# Side-chain swaps in a minibinder against a PAAR domain-containing protein

The target was a PAAR domain-containing protein from an unclassified Massilia.

Target sequence: MPDRFYMTLGATTTAGGEVTSASSLTAIDGAAIALEGDTVSCPRCLSDGVIAPDGPRLDVAHEGRQYALDGDLCLCKCNPPPRLVAVQTRSGQRVEA

Starting binder sequence: QLFEVDIPDTGLRARLIELEDGKYEIQILDKKTGNEVSFMNLEEDELVDIDEIKEQLEKENRLEIRDKNGNSLTMVFEKQ

Predicted complex (target, then binder):
């Protein structure tokens, strides 16, 4: 079963961007887990993006917002959107493809 | 399985298990379905006091674990 790891504050994108907000109440090694709609910088297109869920996930949310996972999209001006890259492998969801 | 407890007012249960090779994992389960909704792996040096971890989950709706270097894993479980 594939593991999808949680995205945390300060983690990167495939375009060299960085997660700049993380609105959940959970932290891993001092970095809070980001949610759908949290912000991401993008040096490639020089715009700020927002996290959008993409791919399989378990049905859990914080105040109606899904937890951001490795491989989710950064919806900035880039086309195609960059993908988020988790920096930790301690915690996540065991998703079925 | 070392323990399994309800996390009060959250609709969640927490289960601590020992994986192969002396590694530990905390699983968060949806109480109604029994399905896992999250996992976290613990390092051996982070599991200092099983009874304390259990008490944090079942009485304080939280988990705080520190390793030998002072790094921490924290979770707060949102009441429903």
């Amino acid at each position: 079963m594939p593991d999808r790891f949680y995205m945390t504050l300060g983690a990167t994108t495939t375009a060299g961007g960085e997660v700049t907000s993380a609105s959940s109440l959970t932290a891993i090694d001092g970095a809070a887990i980001a949610l759908e709609g949290d912000t991401v910088s993008c040096p490639r297109c020089l715009s700020d993006g927002v996290i959008a869920p993409d791919g399989p996930r378990l049905d859990v949310a914080h105040e109606g917002r899904q937890y951001a996972l490795d491989g989710d999209l950064c919806l900035c001006k880039c086309n195609p959107p960059p993908r988020l890259v988790a920096v930790q492998t301690r915690s996540g969801q065991r998703v079925e493809a | 399985q070392l323990f399994e407890v309800d996390i009060p007012d959250t609709g969640l249960r927490a289960r601590l298990i020992e994986l192969e090779d002396g590694k530990y994992e905390i699983q968060i389960l949806d109480k109604k379905t029994g399905n896992e909704v999250s996992f976290m792996n613990l390092e051996e040096d982070e599991l200092v006091d099983i009874d304390e971890i259990k008490e944090q989950l079942e009485k304080e709706n939280r988990l705080e674990i520190r390793d030998k270097n002072g790094n921490s894993l924290t979770m707060v479980f949102e009441k429903q």

All structures and binding effects described here were computed, not measured.

## Round 1: Glu25Gln/Glu36Leu

Predicted affinity decreased with Glu25Gln/Glu36Leu, and the starting design remained the incumbent. The binder's Glu25, on strand 3, and Glu36, in a loop, had formed salt bridges with target Arg94. Gln25 made no lasting contact, while Leu36 merely packed against the arginine, suggesting that packing was a poor substitute for charge pairing.

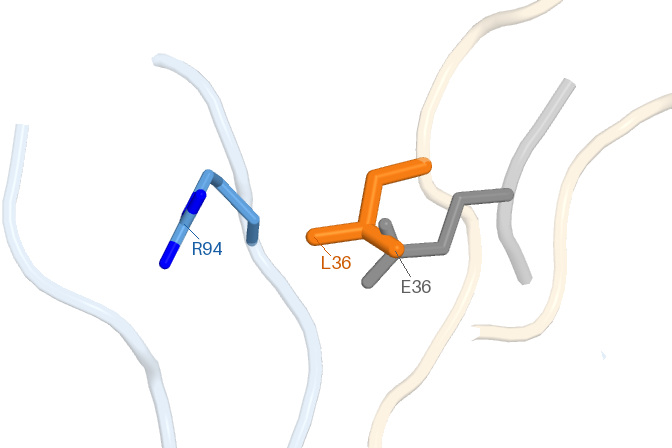
Glu36Leu beside target Arg94, with the old side chain in gray, the new one in orange and the target in blue. Dashes in these pictures mark polar contacts in a single prediction; some don't hold up in repeat predictions, and the text doesn't count them.

## Round 2: Val37Phe/Met75Ser

Val37Phe/Met75Ser was predicted to be strongly deleterious and gave no reliable binding pose. On binder strand 4, Val37 had only grazed target Tyr6, Leu58, Val60 and Gln93; on strand 6, Met75 had packed against target Thr26. Phenylalanine may have been too bulky, or serine too small and polar to keep that packing.

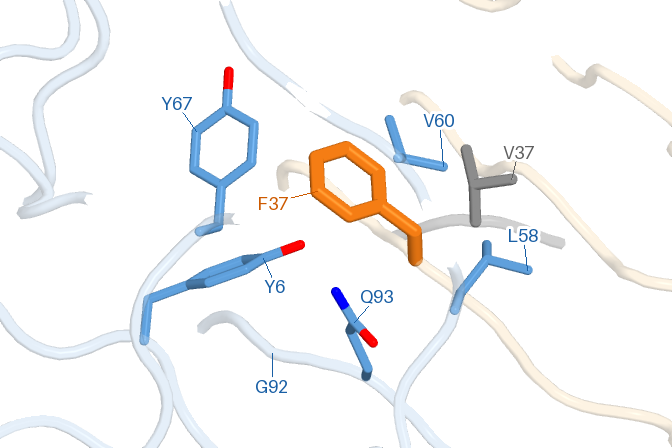
Val37Phe with target Tyr6, Leu58, Val60, Tyr67 and Gln93.

## Round 3: Glu46Met/Thr74Asp

Glu46Met/Thr74Asp made the binder far more likely to bind, by the model, and became the incumbent. The binder's loop residue Glu46 had paired with target Arg90 but also lain near the like-charged target Asp29. Neutral Met46 only brushed Arg90, so relief of repulsion may have outweighed the lost salt bridge.

On binder strand 6, Asp74 kept threonine's backbone hydrogen bond to target Ala27, and nearby Ser72 gained hydrogen bonds to target Asp29. Neither swap was tested alone, so the credit could not be divided.

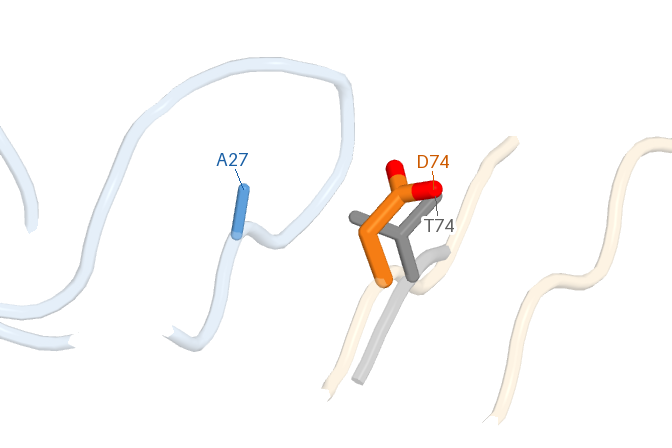
Thr74Asp opposite target Ala27.

## Round 4: Phe39Ala/Asn41Gln

With Phe39Ala/Asn41Gln, predicted affinity fell sharply, and the swaps were discarded. Phe39, on binder strand 4, had packed against target Asp3, Phe5 and the strand from Ser91 to Arg94; alanine retained only the backbone hydrogen bond to Gly92. Binder Gln41 lost asparagine's backbone pairing and packing with target Arg90, touching target Met1 instead. The pose shifted, plausibly because strand 4 had lost its anchoring.

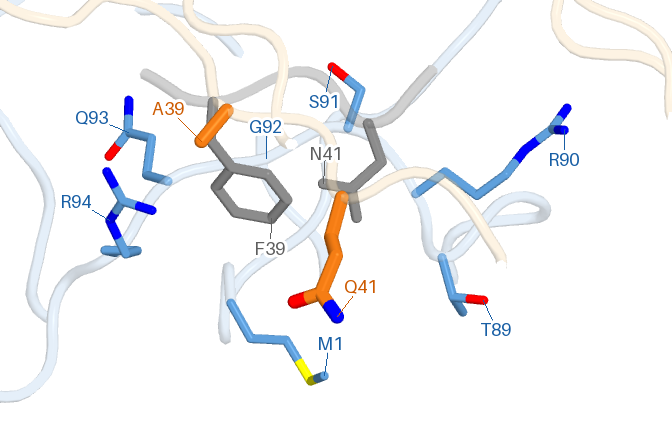
Phe39Ala/Asn41Gln with target Met1 and the stretch from Thr89 to Arg94.

## Round 5: Met40Phe/Asn41Leu

Met40Phe/Asn41Leu was predicted to be beneficial and replaced the incumbent. On binder strand 4, Met40 had packed against target Ser91 alone, whereas Phe40 also reached Tyr6 and Thr26. Binder Leu41 preserved the backbone pairing and packing with target Arg90, whose long aliphatic stem can suit a nonpolar neighbor. The ring's wider coverage offered a likely explanation, although leucine may have contributed.

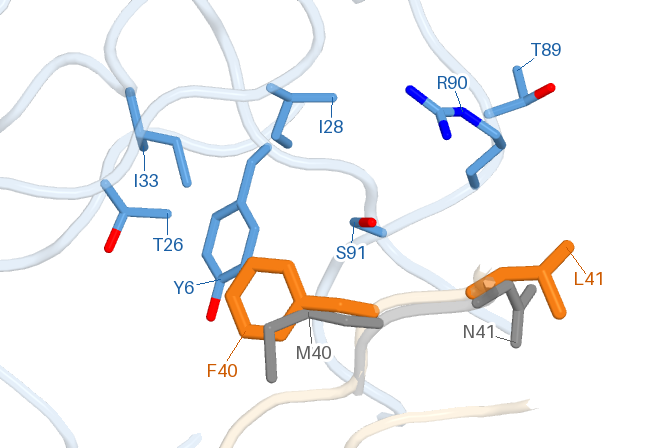
Met40Phe/Asn41Leu with target Tyr6, Thr26, Arg90 and Ser91.

## Round 6: Met46Trp/Asn71Tyr

By the model, the Met46Trp/Asn71Tyr variant was much less likely to bind, so the incumbent stayed. Binder Met46 had been in marginal contact with target Arg90, and Asn71, on strand 6, with target Asp29 and Arg90. The new rings packed against those same residues, but binder Phe40 lost target Tyr6 and Thr26. Added bulk around Arg90 may have disturbed more valuable packing elsewhere.

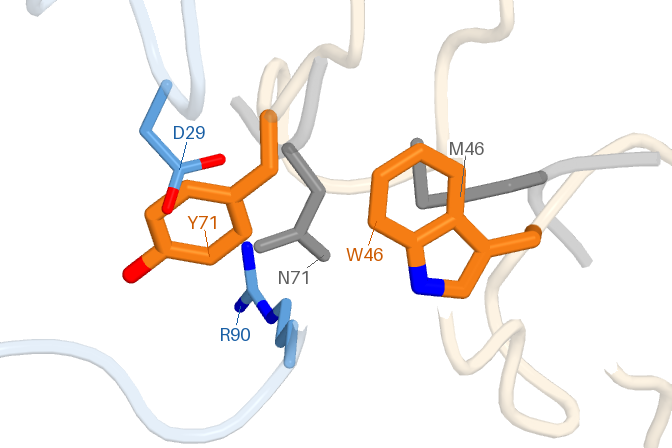
Met46Trp/Asn71Tyr beside target Asp29 and Arg90.

## Round 7: Val37Ala/Ser38Met

A large decrease in predicted affinity followed Val37Ala/Ser38Met, and both strand 4 swaps were dropped. Binder Ala37 still packed against target Val60 and gained a backbone hydrogen bond to target Tyr6. Binder Met38 exchanged serine's hydrogen bond to Tyr6 for packing on target Tyr6 and Tyr67, while binder Phe40 lost Tyr6. Methionine may have intruded where a small hydroxyl side chain fitted better.

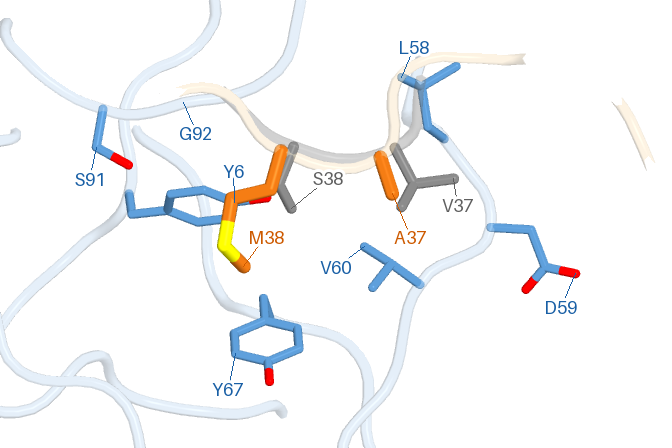
Val37Ala/Ser38Met with target Tyr6, Leu58, Val60 and Tyr67.

## Round 8: Phe39Leu/Glu43Arg

Phe39Leu/Glu43Arg lowered predicted affinity greatly and was rejected. The binder adopted a different pose, in which Leu39 formed a backbone hydrogen bond with target Ala61, abandoning the patch around Gly92. The binder's loop residue Glu43 had formed a salt bridge with target Arg90; Arg43 only skimmed target Leu58. Loss of the flat ring, repulsion between arginines, or both could have displaced the binder.

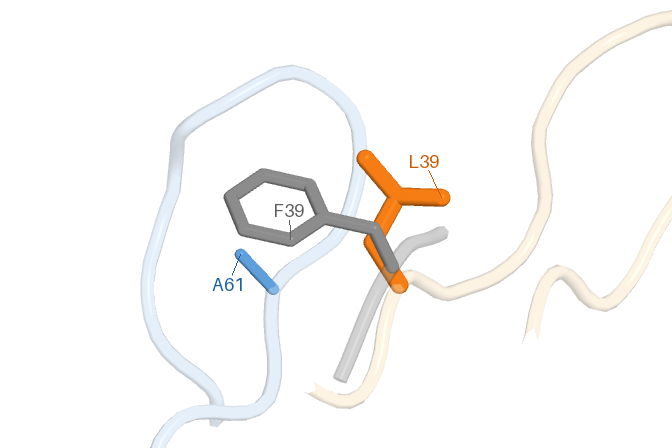
Phe39Leu near target Ala61, with the old binder laid onto the new pose.

## Round 9: Glu43Pro/Glu78Pro

Predicted affinity increased with Glu43Pro/Glu78Pro, which became the incumbent. Both swaps lay in binder loops. Pro43 gave up the salt bridge and packing with target Arg90, keeping only slight contact. Pro78 packed against target Leu25 as glutamate had, but without placing a negative charge near target Glu63. Removing that repulsion may have helped, as may proline's ability to stiffen loops.

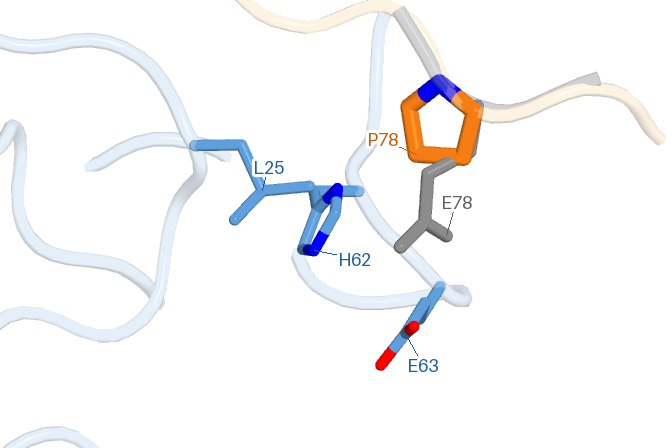
Glu78Pro with target Leu25, His62 and Glu63.

## Round 10: Phe39Tyr/Met75Val

Phe39Tyr/Met75Val was predicted to be essentially neutral, and the incumbent was retained. Binder Tyr39 kept the backbone bond to target Gly92 and most of the ring's packing, losing target Phe5 but gaining a hydrogen bond to target Asp3. Binder Val75 packed against target Thr26 as methionine had. Both sites appeared to tolerate similar chemistry, although opposing effects could have canceled.

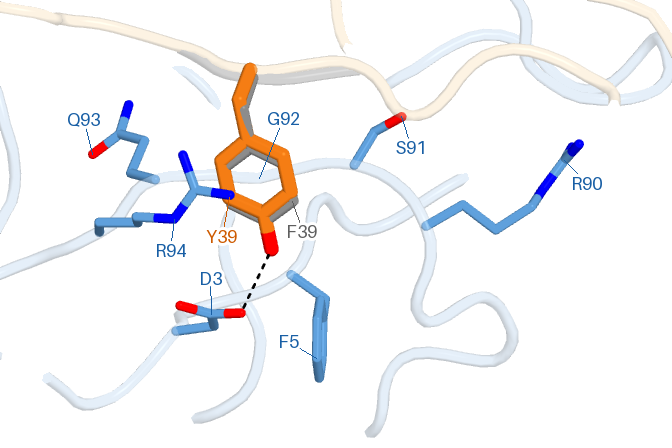
Phe39Tyr with target Asp3, Phe5 and Arg90 through Arg94.

## Round 11: Phe40Glu/Leu41Gln

Phe40Glu/Leu41Gln left the binder far less likely to bind, by the model, which found no convincing pose. Binder Phe40 had covered target Tyr6, Thr26 and Ser91, and Leu41 had lain against target Arg90. Burying a carboxylate in the ring's place would probably be costly. Polarity at binder position 41 was a weaker explanation, since asparagine had made the same contacts as leucine.

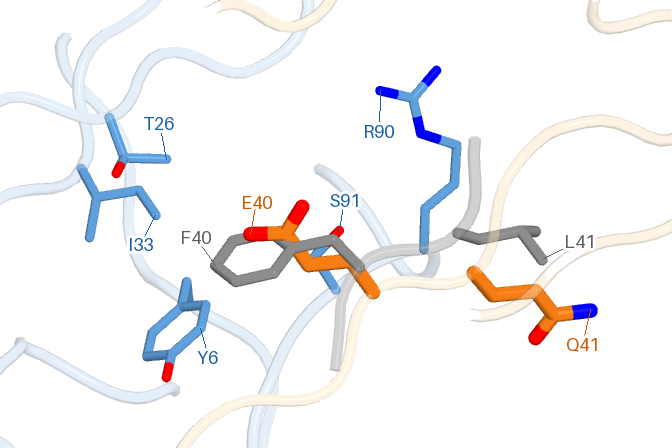
Phe40Glu/Leu41Gln, laid onto the earlier design's pose, with target Tyr6, Thr26, Arg90 and Ser91.

## Round 12: Glu36Gln/Phe39Gln

The predicted effect of Glu36Gln/Phe39Gln was severely deleterious, with no dependable pose. Binder Gln36 lacked the charge for a salt bridge to target Arg94, and Gln39 put a flexible polar chain where a ring had covered the target strand around Gly92. Either loss could have been responsible.

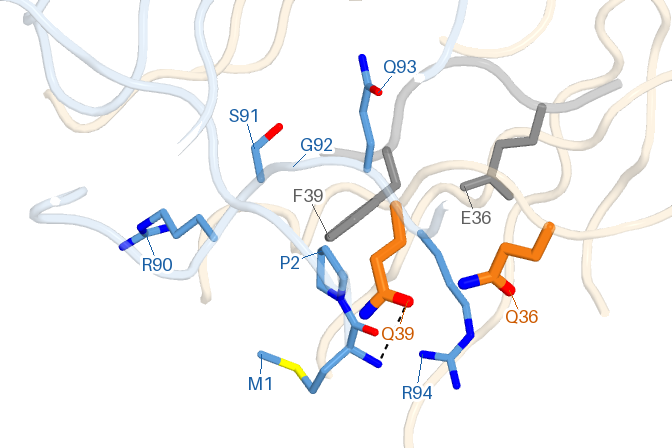
Glu36Gln/Phe39Gln with target Met1, Pro2 and Arg90 through Arg94.

## Round 13: Phe40Leu/Asp74Leu

Predicted affinity dropped steeply with Phe40Leu/Asp74Leu, leaving the incumbent in place. Binder Leu40 packed against target Arg90 instead of Tyr6, Thr26 and Ser91, suggesting that hydrophobicity alone could not replace the ring's reach. Binder Leu74 kept the backbone hydrogen bond to target Ala27, so its contacts did not reveal any part it played.

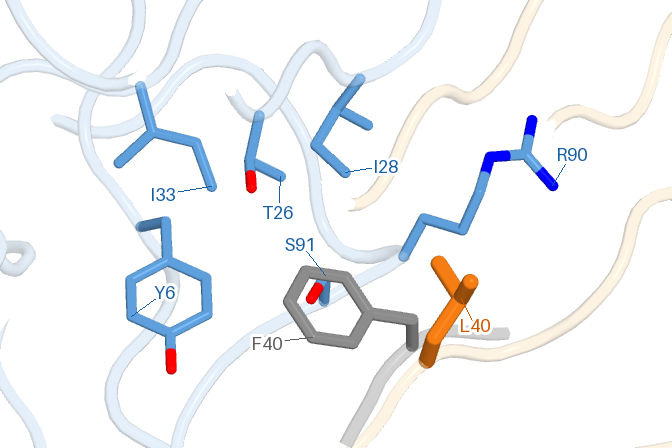
Phe40Leu with target Tyr6, Thr26, Arg90 and Ser91.

## Round 14: Phe39Ser/Val76Ala

Phe39Ser/Val76Ala was much less likely to bind, by the model, and could not be placed confidently. Binder Phe39 had spanned target Asp3, Phe5 and Ser91 through Arg94, while Val76, on strand 6, had both packed and paired backbones with target Leu25. Shrinking both side chains probably removed too much packing.

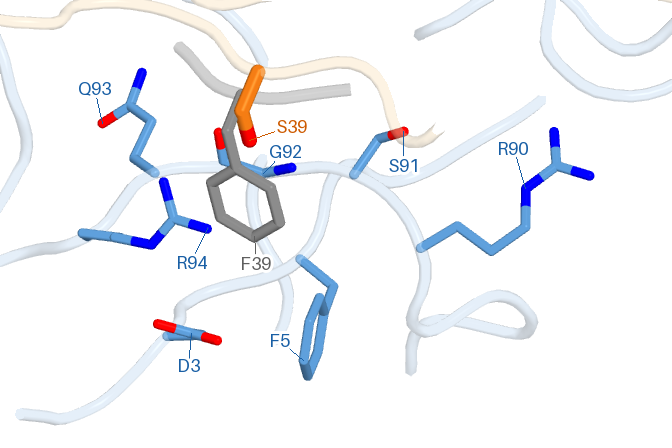
Phe39Ser, laid onto the earlier design's pose, with target Asp3, Phe5 and Arg90 through Arg94.

## Round 15: Glu36Arg/Val37Tyr

For Glu36Arg/Val37Tyr, predicted affinity decreased greatly and no credible pose emerged. Binder Arg36 put a positive charge where glutamate had paired with target Arg94. Binder Tyr37 brought a large ring where valine had nestled against target Leu58 and Val60. Repulsion and crowding were both plausible, the latter echoing round 2.

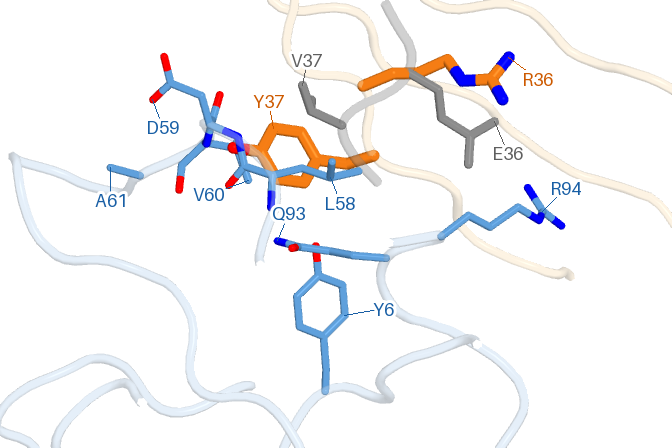
Glu36Arg/Val37Tyr, laid onto the earlier design's pose, with target Tyr6, Leu58, Val60 and Arg94.

## Round 16: Glu36Lys/Leu73Asn

Glu36Lys/Leu73Asn was predicted to be highly deleterious, again without a trustworthy pose. Binder Lys36 reversed the charge that had paired with target Arg94, probably causing repulsion. Leu73, on binder strand 6, had only lightly touched target Thr26, Ala27 and Ile28, although asparagine might have destabilized the strand itself.

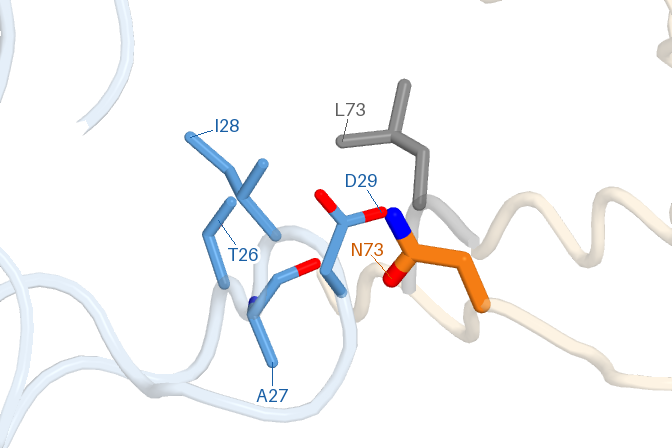
Glu36Lys's companion swap Leu73Asn, laid onto the earlier design's pose, with target Thr26 through Asp29.

## The final design

The best design came from round 9 and carried Met40Phe/Asn41Leu/Glu43Pro/Glu46Met/Thr74Asp/Glu78Pro. By the model, it was far more likely to bind than the starting design, and its interface was predicted with confidence.

Final binder sequence: QLFEVDIPDTGLRARLIELEDGKYEIQILDKKTGNEVSFFLLPEDMLVDIDEIKEQLEKENRLEIRDKNGNSLDMVFPKQ

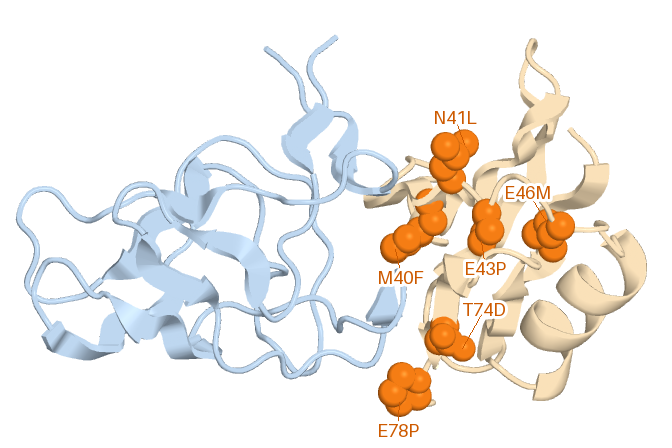
The whole final complex, with the target in pale blue, the binder in pale orange and side chains differing from the start as orange spheres.

## What the predictions favored

Backbone pairing framed the modeled interface: binder residues 39 and 41 bonded to target Gly92 and Arg90, and binder residues 72, 74 and 76 to target Asp29, Ala27 and Leu25. Because swaps came in pairs, individual side-chain preferences remained inferences.

On binder strand 4, the predictions favored phenylalanine or tyrosine at 39, over the target strand around Gly92, and phenylalanine at 40, against target Tyr6, Thr26 and Ser91. They also favored compact valine at 37, hydrogen-bonding serine at 38 and leucine at 41. On strand 6, they favored nonpolar packing: methionine or valine at 75 against target Thr26, and valine at 76 against target Leu25. Aspartate at 74 accompanied a large predicted gain that its own contacts did not explain.

Charge preferences were local. The predictions favored glutamates at binder positions 25 and 36 facing target Arg94, but uncharged residues at 46 and 78, near target Asp29 and Glu63, and proline at 43. They disfavored variants that removed the ring at binder position 39 or 40, neutralized or reversed the charge at 36, or placed large aromatics at 37 or together at 46 and 71.